User: The target is a protein containing the C-terminal domain of the chromosomal replication initiator DnaA, and the binder is a nanobody.

Target: MITAKFRTPRQNLLKRKPLFVDQDIINNLVSKVSKACNIDAKLITKKGRYRPQVLARNMCFYILHVHYKQKAAQIAPYFHRDRTTVLHGINTFVNDVEVVPFYMEQYTEVRSKIKIPKLYSENY

Starting design: QVQLQESGGGLVQAGGSLRLSCAASGNSIDDYYVGWYRQAPGKEREFVAGILDDSTNYADSVKGRFTISRDNAKNTVYLQMNSLKPEDTAVYYCAALELEEFKWYWGQGTQVTVSS

Structure prediction before any mutation:
Amino acid sequence: MITAKFRTPRQNLLKRKPLFVDQDIINNLVSKVSKACNIDAKLITKKGRYRPQVLARNMCFYILHVHYKQKAAQIAPYFHRDRTTVLHGINTFVNDVEVVPFYMEQYTEVRSKIKIPKLYSENY
Amino acid sequence: QVQLQESGGGLVQAGGSLRLSCAASGNSIDDYYVGWYRQAPGKEREFVAGILDDSTNYADSVKGRFTISRDNAKNTVYLQMNSLKPEDTAVYYCAALELEEFKWYWGQGTQVTVSS
């Protein structure tokens, strides 16, 4: 018989509450990424395959997914993309920062400037 | 904290196939980005394939020949390698990225040798 001394998988998922995200939070993040990557903020959200634009957009996807706890389907509409494109962008971003140290520096700069509330101690 | 153990390496003739396994313990693999990397003697380690949820990505040199997949029930990631070439000879490493901390966990590697 199992007592509740250990968290079940469902209890662990409930502990990982998604953060509130709206267009203002998206705009703020895009602005910070625009500055760190030296790319026009408008290009980050628009469609296109220009490499700096793609890197910056994928960085936004990664940050929203990992740090703001948004599922890819929740991120996608803000960037006029679908879920699969967002997931692929995150996958590509991980590989890009592994290979190119300058991209890791850009991510680290953005990460230091965003305020991410802690799950258990944050007022939302 | 995840521990990774690769298996399935060995000697195979050119044109042959091999399936590598990356068994994870200590944590569920479905919360991680998982990649396969390889390193040939005297060369830098290179990306082979990566998976996050149902999204996969491949190095150009292996596209169409290699397939990465994940079985969350078995907490295992696979690399199916078909149409193997001598150039694929390397030690293959499984790696998991803990996304929030951006921390990599690496397996010990498995040798794949493709004879001409």

How does the nanobody sit?

Model: Structures and binding changes here are all a computer model's predictions, not measurements. Numbering is sequential along each chain, without an antibody scheme.

The nanobody lies mainly against helices. Its CDR2 covers the target's L87, I90 and N91 and forms a salt bridge with R83. Its Y33 in CDR1 and framework F47 meet the target's V94 and N95, respectively. CDR3 spreads over the target's Y62, V66, V94, V97, E98 and M104 and pairs with K69.

User: What does L to Y at position 99, in CDR3, do?

Model: It is predicted to impair binding severely. L99 rests against the target's Y62 and V66, with a backbone hydrogen bond to Y62. The tyrosine design cannot be placed reliably, perhaps because its ring fits poorly there.

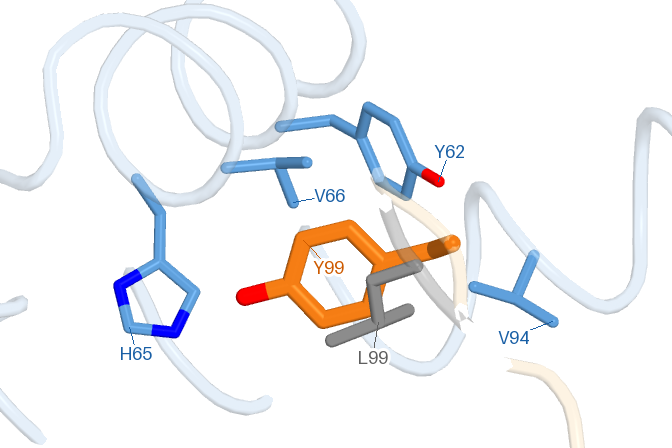
L to Y at position 99, overlaid on the earlier pose near target Y62 and V66, with the old side chain gray, the new orange and target residues blue. Only one of the repeated predictions is pictured each time, with dashes for its possible hydrogen bonds; some don't hold up in repeat predictions, and the text doesn't count them.

User: And L to I at position 52, in CDR2?

Model: This design ranks better and becomes the incumbent. Leucine touches the target's L87 and I90, whereas isoleucine lies against N91. Branching nearer the backbone may suit this stretch of helix.

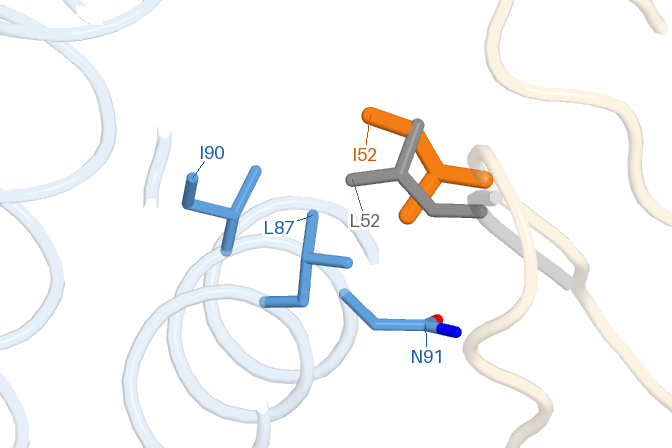
L to I at position 52, with target L87, I90 and N91.

User: What about S to N at position 55, in the same loop?

Model: It ranks worse. Asparagine keeps serine's contact with the target's L87 and hydrogen bonds to N91, and adds H88. However, the binder's D53 loses touch with L87, so the larger side chain may disturb the loop.

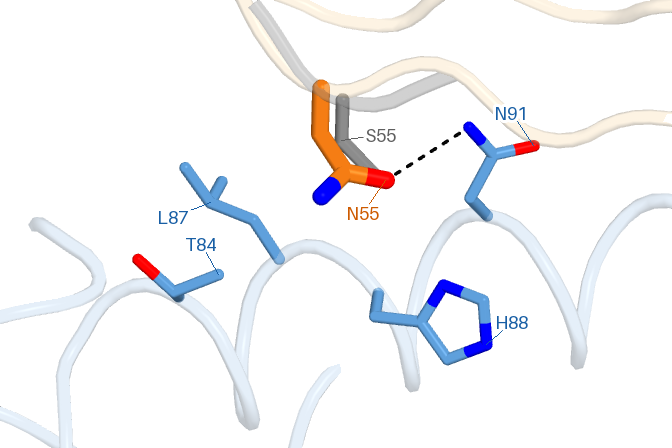
S to N at position 55, with target L87, H88 and N91.

User: How does I to A at position 52 fare?

Model: It is predicted to be strongly deleterious. No dependable complex emerges, and a methyl group is probably too small to replace isoleucine against the target's N91.

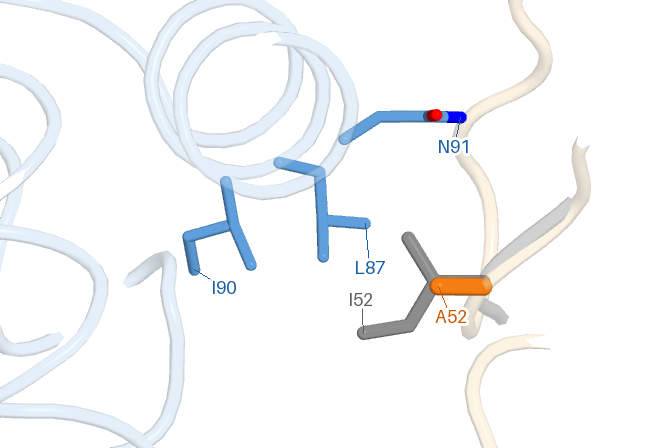
I to A at position 52, overlaid on the earlier pose near target L87, I90 and N91.

User: And L to I at position 99?

Model: The design ranks far worse, and its placement is uncertain. Isoleucine matches leucine in size and greasiness, so shape seems to matter beside the target's Y62 and V66.

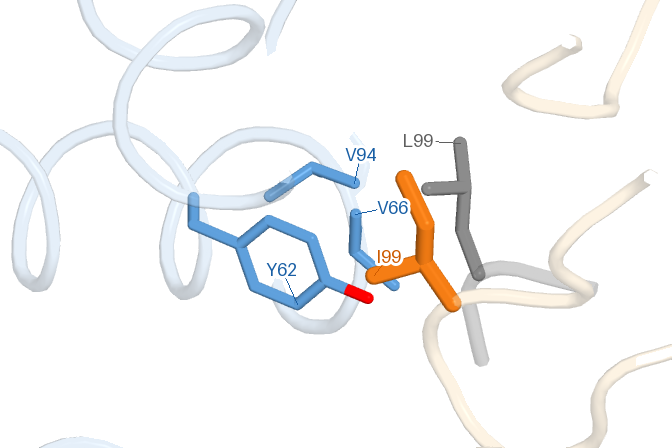
L to I at position 99, overlaid on the earlier pose near target Y62 and V66.

User: What about L to F at position 99?

Model: This substitution is predicted to impair binding greatly, leaving no trustworthy arrangement. Phenylalanine lacks tyrosine's hydroxyl, which suggests that the ring itself is unwelcome at the target's Y62 and V66.

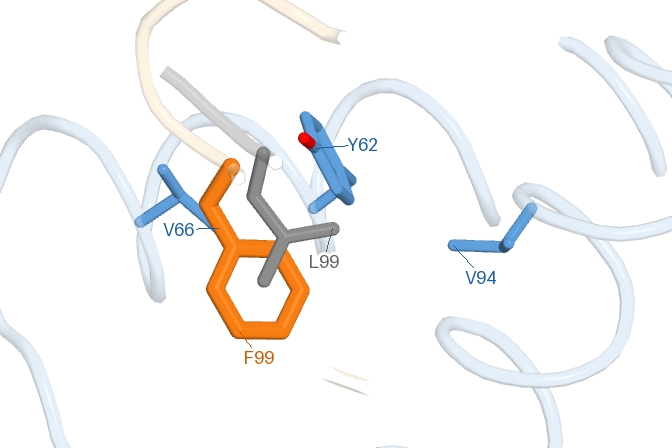
L to F at position 99, with target Y62, V66 and V94.

User: What does E to A at position 100, in CDR3, do?

Model: It ranks far worse. E100 leans on the target's V66 and forms a salt bridge with K69. Alanine has neither the reach nor the charge, which may explain why no convincing complex appears.

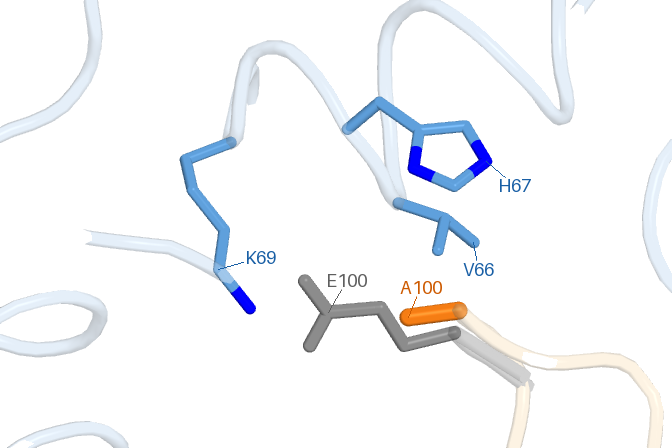
E to A at position 100, with target V66, H67 and K69.

User: And F to L at position 102, also in CDR3?

Model: The prediction is strongly deleterious. F102 nestles among the target's Y62, V97, M104 and Y107. The leucine design has no reliable placement, suggesting that this hydrophobic patch needs a broad ring.

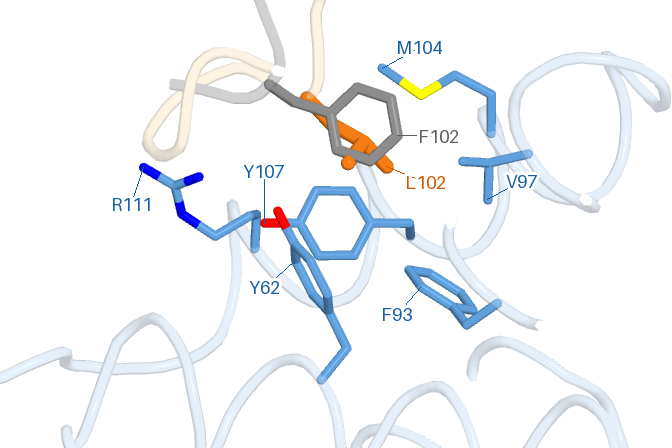
F to L at position 102, with target Y62, V97, M104 and Y107.

User: How about T to I at position 56, in CDR2?

Model: It ranks far worse, with no credible complex. T56 only grazes the target's H88 and N91, so the contacts do not explain the drop.

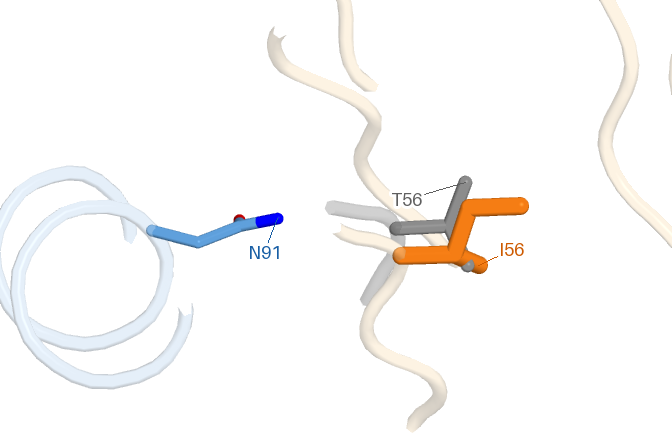
T to I at position 56, with target N91.

User: And E to K at position 100?

Model: Binding is predicted to be heavily impaired, and the model cannot settle on a complex. Lysine would put a positive charge where glutamate pairs with the target's K69, plausibly turning attraction into repulsion.

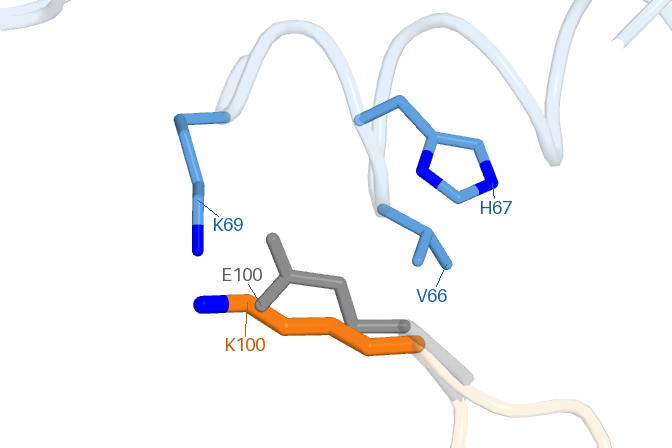
E to K at position 100, with target V66, H67 and K69.

User: What about Y to N at position 33, in CDR1?

Model: This design ranks far worse and cannot be positioned with confidence. Y33 covers the target's V94, a nonpolar surface that the small, polar asparagine probably cannot cover from here.

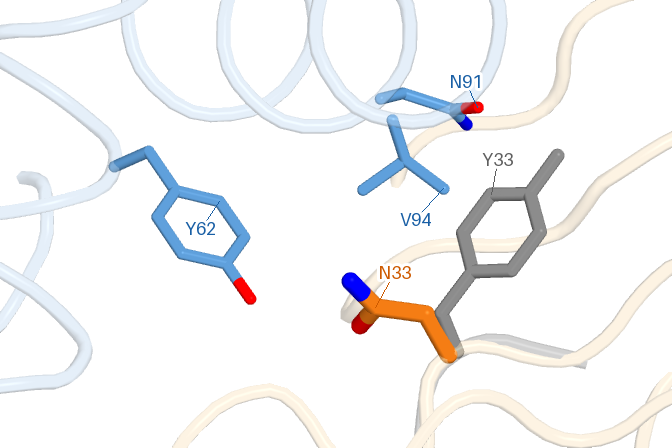
Y to N at position 33, overlaid on the earlier pose near target N91 and V94.

User: And L to N at position 97, in CDR3?

Model: It is predicted to improve binding, making this the incumbent. Both residues touch the target's V94, but the nanobody shifts. Its Y37 gains a hydrogen bond to the target's N95, its N57 meets H88, and its E100 pairs with R16, while its S55 loses a hydrogen bond to N91. The benefit may come from this repositioning.

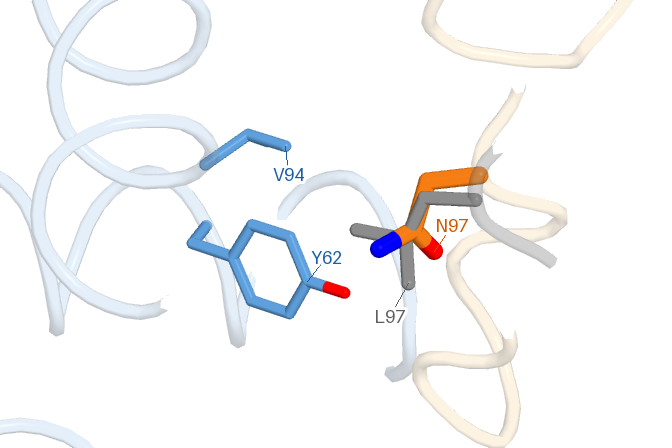
L to N at position 97, with target Y62 and V94.

User: What does F to D at position 102 do?

Model: It is predicted to be highly deleterious, yielding no dependable structure. The incumbent's ring sits among the target's Y62, V94, V97 and M104, where a short, charged side chain would be costly to bury.

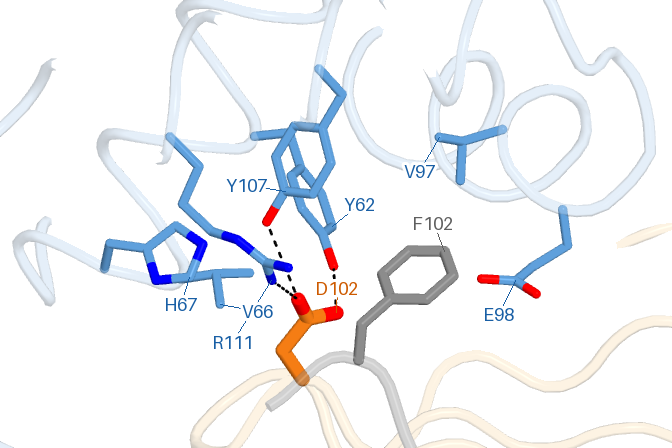
F to D at position 102, with target Y62, V97 and Y107.

User: How does Y to W at position 33 fare?

Model: It ranks better and takes over as incumbent. Tryptophan keeps tyrosine's contact with the target's V94 and also lies against N91, hydrogen bonding to its backbone and side chain. The binder's S55 regains its bond to N91. A larger ring bearing a hydrogen bond donor seems to suit this partly polar surface.

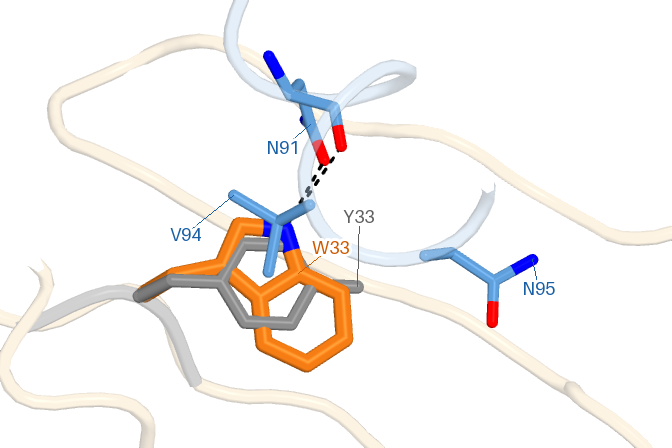
Y to W at position 33, with target N91, V94 and N95.

User: And D to Y at position 53, in CDR2?

Model: This substitution is predicted to be neutral, so the incumbent stays. Tyrosine still touches the target's L87 but trades aspartate's salt bridge with R83 for contact and a hydrogen bond with H65. The binder's E100 and E101 also lose their links to the target's R111. Gains and losses appear to cancel.

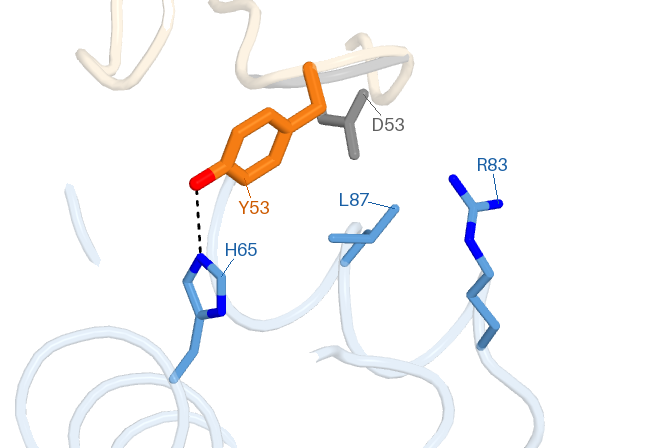
D to Y at position 53, with target H65, R83 and L87.

User: What about T to M at position 56?

Model: It ranks about the same and is not kept. Like threonine, methionine merely brushes the target's H88 and N91, while the binder's E101 loses its salt bridge with R111. Why methionine is tolerated here, and isoleucine in an earlier incumbent is not, remains unclear.

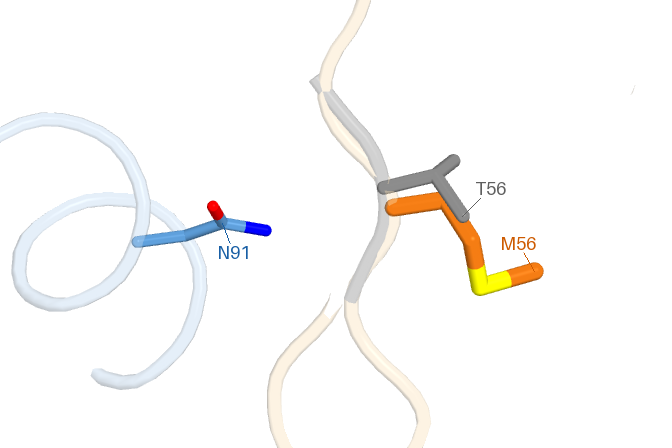
T to M at position 56, with target N91.

User: And L to G at position 99?

Model: It is predicted to impair binding. Glycine preserves the backbone hydrogen bond to the target's Y62 but loses leucine's packing against Y62 and V66. An empty space apparently costs less than an ill-fitting side chain.

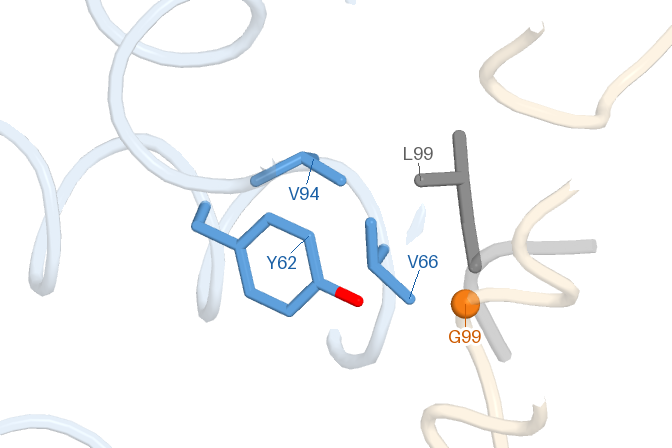
L to G at position 99, with target Y62, V66 and V94.

User: Which design is best overall?

Model: The one combining L to I at position 52, L to N at position 97 and Y to W at position 33. It ranks far better than the start, and its interface is predicted with confidence.

Final design: QVQLQESGGGLVQAGGSLRLSCAASGNSIDDYWVGWYRQAPGKEREFVAGIIDDSTNYADSVKGRFTISRDNAKNTVYLQMNSLKPEDTAVYYCAANELEEFKWYWGQGTQVTVSS

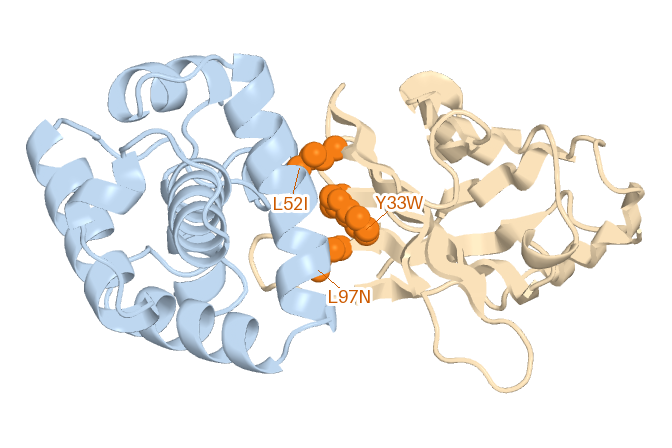
The whole final complex, with the target pale blue, the binder pale orange and side chains that differ from the start as orange spheres.

User: What does this target want from a binder?

Model: The predictions favor close coverage of the target's helical N91 and V94, with tryptophan at binder position 33, isoleucine at 52 and a small serine at 55. Asparagine is preferred to leucine at 97, possibly for the pose it allows.

In CDR3, they favor leucine at 99 against the target's Y62 and V66, phenylalanine at 102 in the hydrophobic patch around V97 and M104, and glutamate at 100 facing K69 and R16. Binder positions 53 and 56 allow some variation, without predicted gain.

They argue against small side chains at binder positions 33 and 52, asparagine at 55, isoleucine at 56, and rings, isoleucine or glycine at 99. They also disfavor removing or reversing the charge at 100 and giving up the ring at 102.